The target was a Cupin 2 conserved barrel domain protein from Kineococcus, possibly a single domain of it.

Target sequence: MGTGRARPAQEFAEPAGPWVPAPAPARGVWNRVLGGEGDDAALLQRYEPGGTSGTEVLRHEHWEEVYVLSGALTDLTSGVVATAGTYAFRPPGMPHGPYRSEGGWEALVTTCPAAATTRPAAAD

Starting nanobody, numbered sequentially like the target: QVQLQESGGGLVQPGGSLRLSCAASGTILSHDSNGWYRQAPGKERELVASISPYVVPKYAESVEGRFTISRDNVKNTLYLQMNSLKPEDTAMYYCRDKYSKSWGQGTQVTVSS

All structures and outcomes described here were computed predictions, and none was confirmed by experiment.

## Round 1: P53Y

The first replacement was P53Y in the binder's CDR2, where the proline lay against target loop residues H60 and H62. Predicted affinity increased, and the variant became the template, the design on which further replacements were made. Y53 packed against H60, while binder K98 gained a hydrogen bond to the backbone of target E61. An aromatic ring may have offered the histidine a broader surface than proline did.

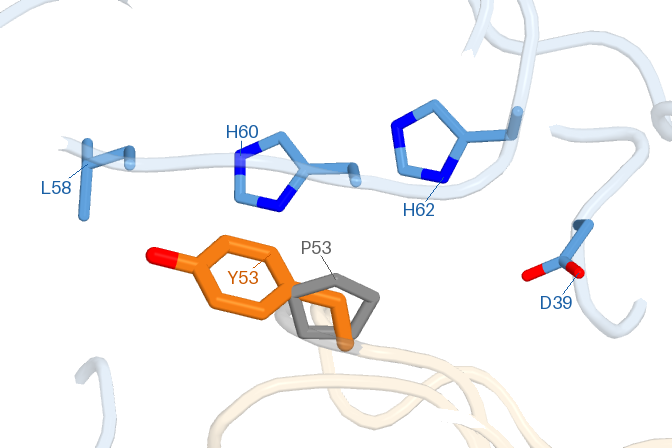
P53Y near target H60 and H62, with the old side chain in gray, the new one in orange and target residues in blue. In every panel, a dashed line is a polar contact in that particular model; a bond that most other predictions lack is treated as absent in the text.

## Round 2: S30K+S52A+R96K

This round combined replacements in all three CDRs. Binder S30 had touched target P23 and S52 had touched G38, whereas R96 had no consistent partner. The variant ranked far worse and was discarded. It could not be placed on the target with confidence, so no new contacts could be read, and the loss could not be traced to one replacement.

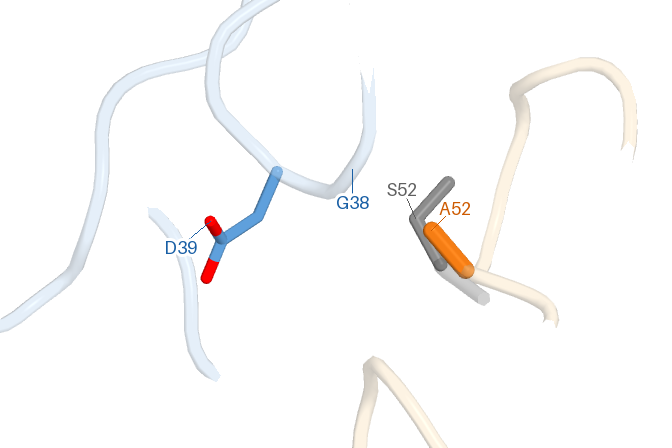
S52A beside target G38 and D39.

## Round 3: Y54N

Y54N replaced a CDR2 tyrosine that packed against target L43, H62, E64, V109 and T111 and hydrogen-bonded to E64. Predicted affinity fell sharply, and the tyrosine was kept. No reliable pose emerged. Asparagine can form hydrogen bonds, but it was probably too short and polar to fill a site that paired nonpolar strand residues with a glutamate.

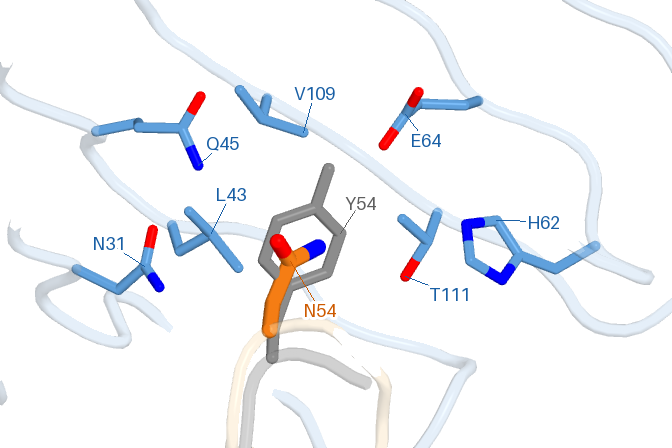
Y54N among target L43, H62, E64, V109 and T111.

## Round 4: H31L+Y99L

Leucine was introduced in both CDR1 and CDR3. Binder H31 had hydrogen-bonded to target E56, while Y99 had made no lasting contact. The pair ranked worse and was not retained. The binder shifted on the target, with L99 resting against target R59 and E61 and L31 left without a regular partner. Leucine cannot hydrogen-bond to a carboxylate, which may have contributed, although neither replacement was tried alone.

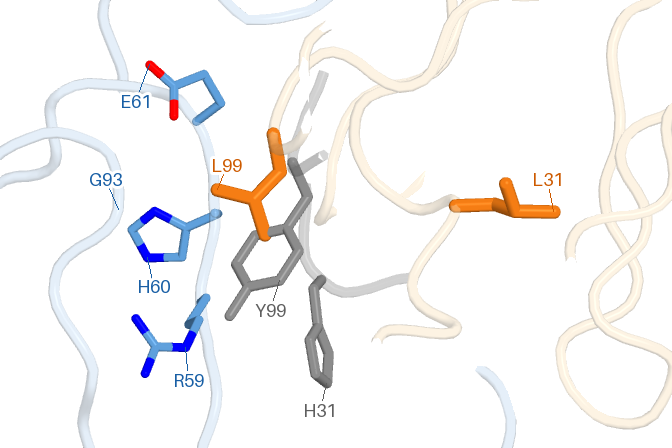
H31L+Y99L near target R59, H60 and E61, with the old binder laid onto the new pose.

## Round 5: K98D

K98D reversed a charge in CDR3. The lysine had formed a salt bridge with target D39, packed against E61 and hydrogen-bonded to its backbone. Predicted affinity was essentially unchanged, and the template stood. D98 lay close to the like charge of D39 at no evident cost, which suggested that the original salt bridge contributed little overall.

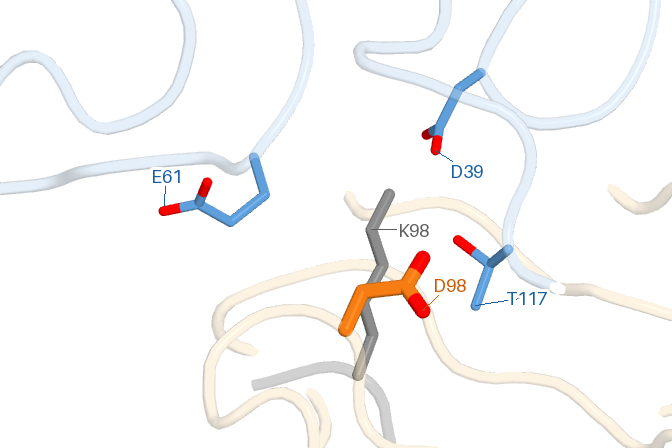
K98D near target D39 and E61.

## Round 6: S30T

S30T added a methyl group to the CDR1 serine that touched target P23. The variant ranked about level with the template and was not adopted. T30 made the same contact, so the extra methyl apparently neither clashed nor found useful new surface.

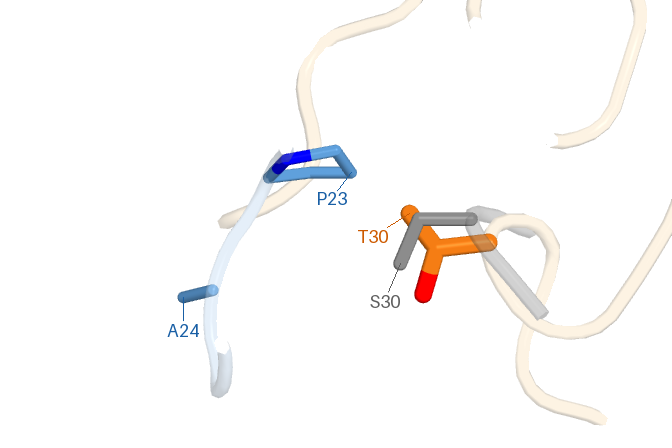
S30T beside target P23 and A24.

## Round 7: H31K

H31K replaced the CDR1 histidine that hydrogen-bonded to target E56. Predicted affinity rose, and the lysine entered the template. K31 formed a salt bridge with E56, probably benefiting from its longer reach and more dependable positive charge. Nearby, binder D32 and Y53 gained packing against target H60 and H62, respectively, while binder S33 lost its hydrogen bond to target D39.

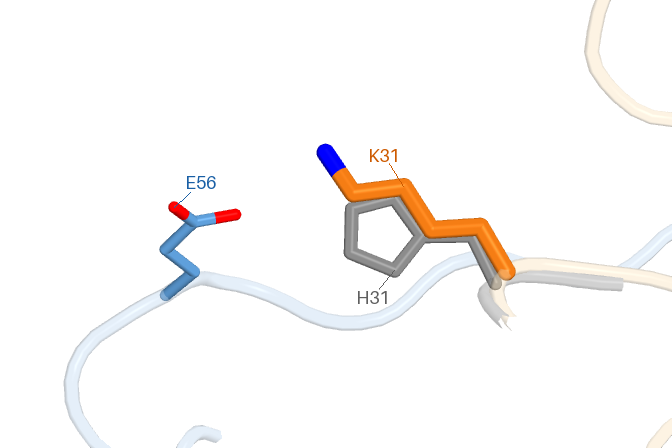
H31K beside target E56.

## Round 8: S52T+Y53I

Adjacent CDR2 residues received β-branched side chains. Binder S52 had rested on target G38 and D39, and Y53 on H60 and H62. A large decrease in predicted affinity followed, leaving the template as it was. The model gave no trustworthy arrangement of the complex. Crowding at position 52 and loss of the ring at 53 were both plausible causes, but could not be separated.

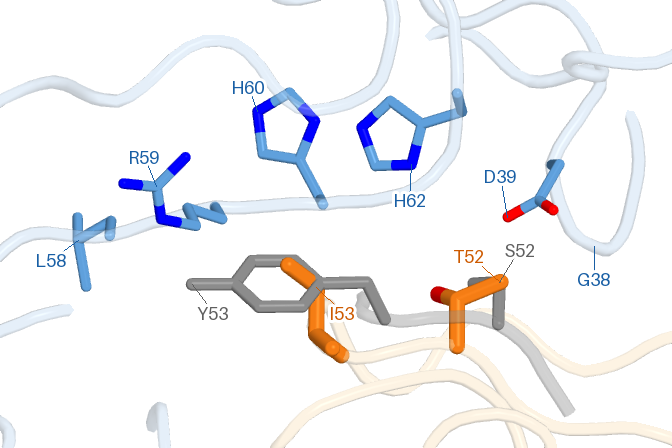
S52T+Y53I near target G38, D39, H60 and H62.

## Round 9: S30T+P57D+Y59H

Here S30T was joined by two CDR2 replacements. Binder S30 had touched target P23, P57 had shared a backbone hydrogen bond with target G38, and binder Y59 had lacked a stable contact. The combination ranked much worse and was dropped. Its pose was too uncertain to interpret. Since S30T had been neutral on an earlier template, suspicion fell on the other two; an aspartate at 57 might have been repelled by target E37 and D39.

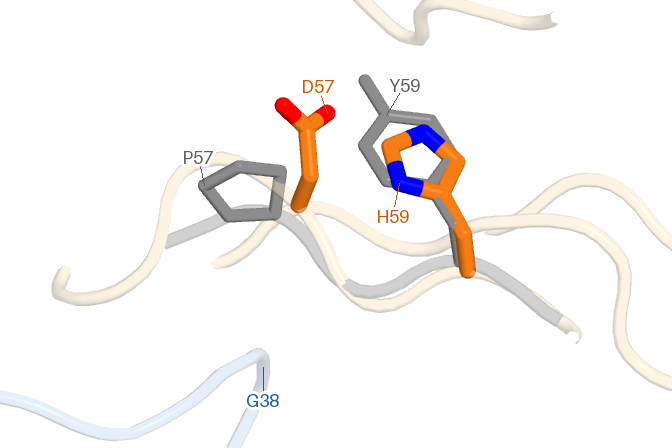
P57D+Y59H near target G38, with the variant laid onto the earlier design's pose.

## Round 10: K31S+Y53S

Serine replaced both binder K31, the salt-bridge partner of target E56, and binder Y53, which lay against target H60 and H62. Predicted affinity decreased steeply, so both residues were kept. No dependable pose was obtained. Serine supplies neither a charge nor a broad packing surface, and the result agreed with rounds 1 and 7 without showing which loss mattered more.

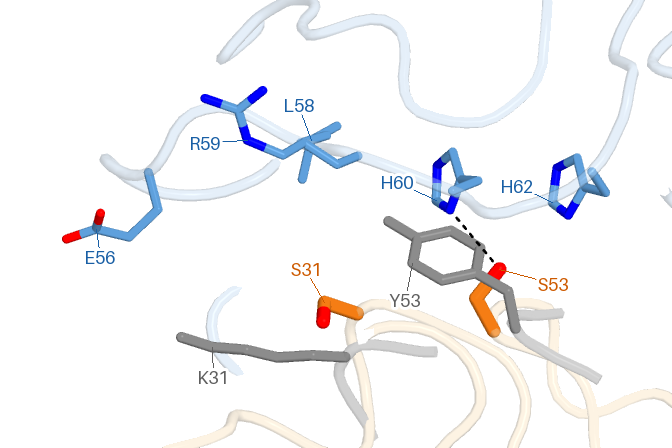
K31S+Y53S near target E56, H60 and H62.

## Round 11: V55G+V56I

Two neighboring CDR2 valines were replaced. Binder V55 had no persistent contact, whereas V56 packed against target E37, G38 and A41. This variant ranked better and became the template. G55 still had no steady partner, and I56 contacted target V33, E37 and G38. Binder Y54 exchanged its contact with target H62 for one with N31, and framework N73 reached target P23. Isoleucine may have filled the site more fully, or glycine may have eased the loop's turn; the pairing left this open.

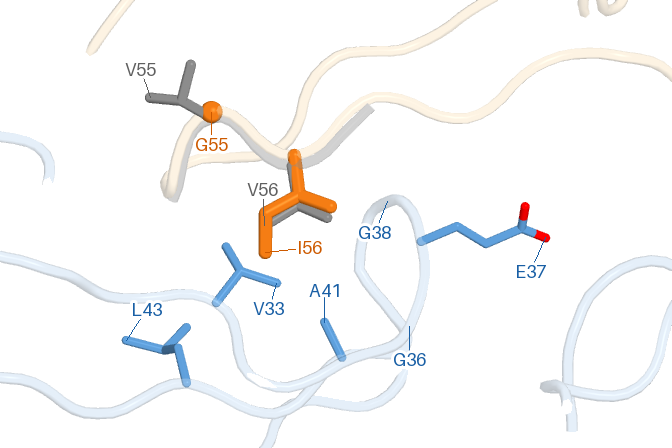
V55G+V56I near target V33, E37, G38 and A41.

## Round 12: S33N+P57R

These replacements affected binder S33 in CDR1, which only grazed target D39, and P57 in CDR2, whose backbone bonded to target G38. Predicted affinity fell a long way, and neither was carried forward. Yet N33 gained a hydrogen bond to D39, and R57 preserved the backbone bond. The contacts did not explain the loss.

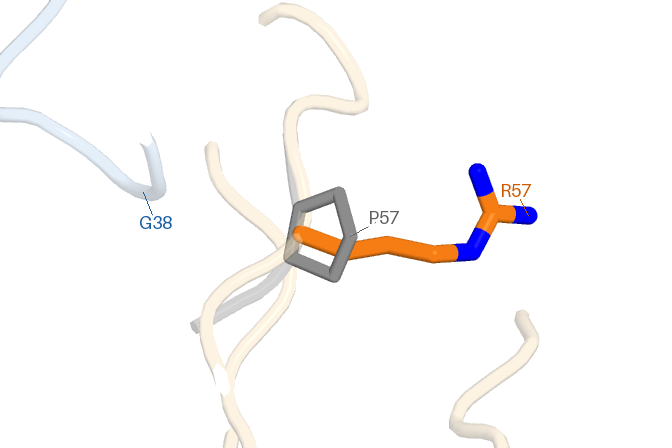
P57R beside target G38.

## Round 13: S52G

S52G removed the CDR2 side chain that lay against target G38 and D39. The ranking hardly moved, and the template was retained. G52 scarcely touched these residues, but the backbone of binder Y53 now hydrogen-bonded to D39, and that of I56 to the backbone of G38. These gains may have been offset, since binder D32 came near the like charge of D39 and N73 lost contact with target P23.

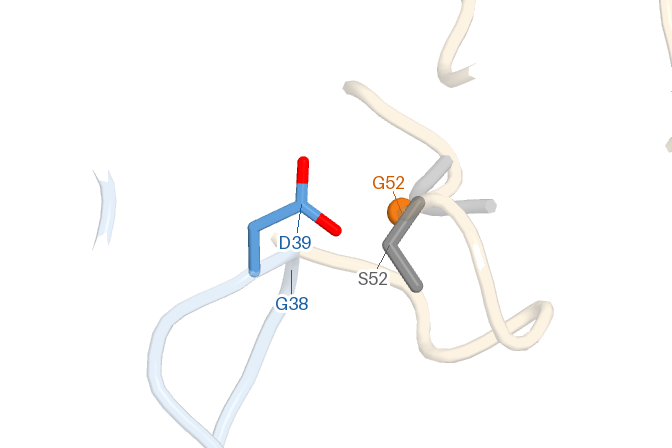
S52G beside target G38 and D39.

## Round 14: S52G+P57L+K98G

S52G was next combined with replacements in CDR2 and CDR3. In the template, S52 contacted target G38 and D39, P57 bonded to the G38 backbone, and K98 formed a salt bridge with D39 and packed against E61. Predicted affinity increased, and all three replacements were carried forward.

L57 kept the backbone bond, while both glycines made only glancing contact. The backbone bonds from binder Y53 and I56 reappeared, N73 again left target P23, and framework Y37 gained packing against target P120. Because S52G alone had been neutral, the improvement probably required P57L, K98G or both, perhaps by letting the binder settle differently.

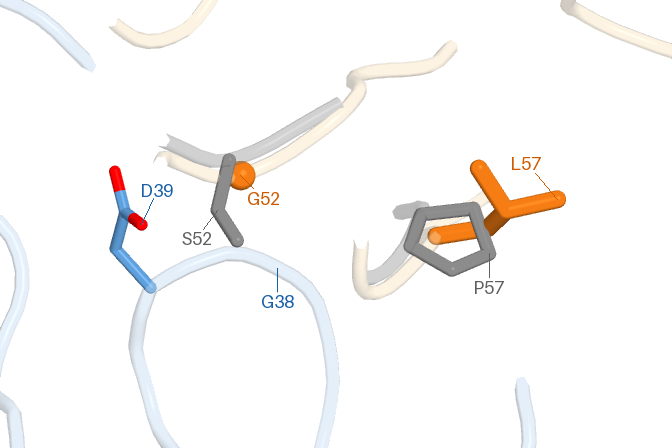
S52G+P57L beside target G38 and D39.

## Round 15: K58S+R96D+G98D

This round made CDR2 and CDR3 more negative. Binder K58 had packed against target E37, R96 had by now formed a salt bridge with target E61, and G98 had lightly brushed E61. The design ranked worse and was set aside. S58 hydrogen-bonded to E37, and both aspartates paired with target R119, but D98 also approached D39, and binder Y37 lost contact with target P120. The new pairs apparently did not compensate for the lost E61 bridge and the added negative charge beside acidic loops.

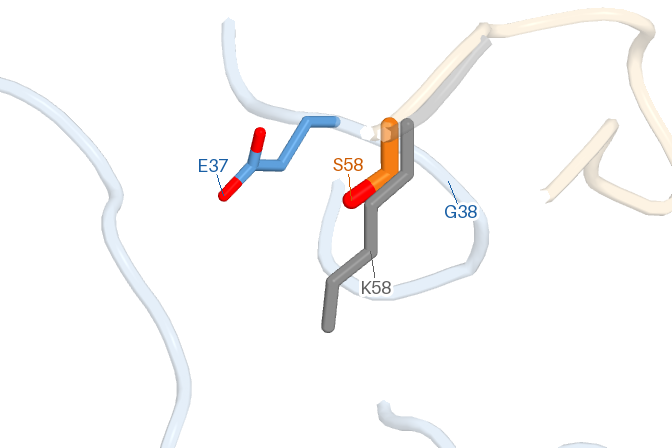
K58S beside target E37 and G38.

## Round 16: D32Q+S50Q+I56S

Binder D32 in CDR1 had packed against target H60 and hydrogen-bonded to the E61 backbone. In CDR2, S50 had skimmed target G38, while I56 had packed against V33, E37 and G38 and bonded to the G38 backbone. With all three replaced, predicted affinity decreased greatly, and the variant was rejected.

Q32 had no consistent contact, and Q50 only brushed G38 and D39. S56 kept the isoleucine's partners and added hydrogen bonds to the backbone of target G36 and G38. Binder S30 gained contact with target P23, but binder Y37 lost a hydrogen bond to the T117 backbone and R96 lost its bridge to E61. Losing the D32 contacts or the nonpolar bulk at 56 could each have contributed.

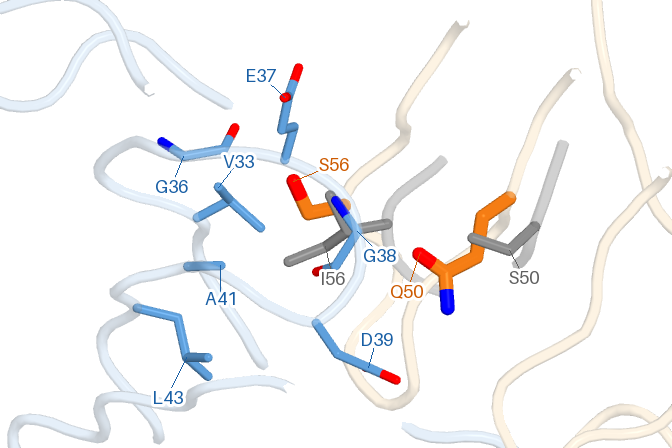
S50Q+I56S near target V33, G36, E37, G38 and D39.

## The resulting design and the target's preferences

The best design came from round 14 and carried H31K+S52G+P53Y+V55G+V56I+P57L+K98G. It ranked far better than the starting nanobody, and its interface was predicted with confidence.

Final sequence: QVQLQESGGGLVQPGGSLRLSCAASGTILSKDSNGWYRQAPGKERELVASIGYYGILKYAESVEGRFTISRDNVKNTLYLQMNSLKPEDTAMYYCRDGYSKSWGQGTQVTVSS

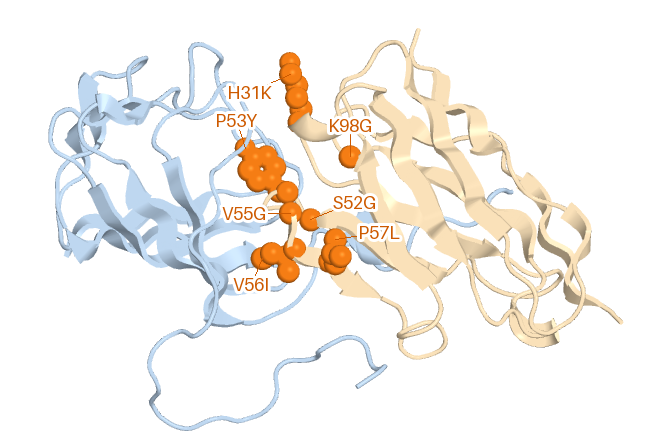
The whole final complex, with the target in pale blue, the binder in pale orange and side chains differing from the start as orange spheres.

The predictions favored an interface built around CDR2. Single replacements gave the clearest support: tyrosine at binder position 54 to cover target L43, V109 and T111 and bond to E64, tyrosine at 53 against H60 and H62, and lysine at 31 opposite E56. Combined replacements suggested a nonpolar side chain at 56, against target V33, and a small residue at 52, with the binder backbone at 53, 56 and 57 bonding to target G38 and D39.

Around this core, the preferred design kept D32 against target H60 and E61, K58 against E37, R96 paired with E61, and Y99 on R59. Its framework residues Y37, R45 and W103 lay against target P120. Position 30 tolerated threonine, and position 98 did not need a positive charge.

The predictions argued most directly against a small polar residue at 54. Less certainly, because the replacements came in groups, they disfavored shrinking 31 and 53, placing a charge at 57, replacing D32 or I56 with neutral polar residues, and making 96 and 98 acidic together. Additional hydrogen bonds or salt bridges did not by themselves ensure higher predicted affinity.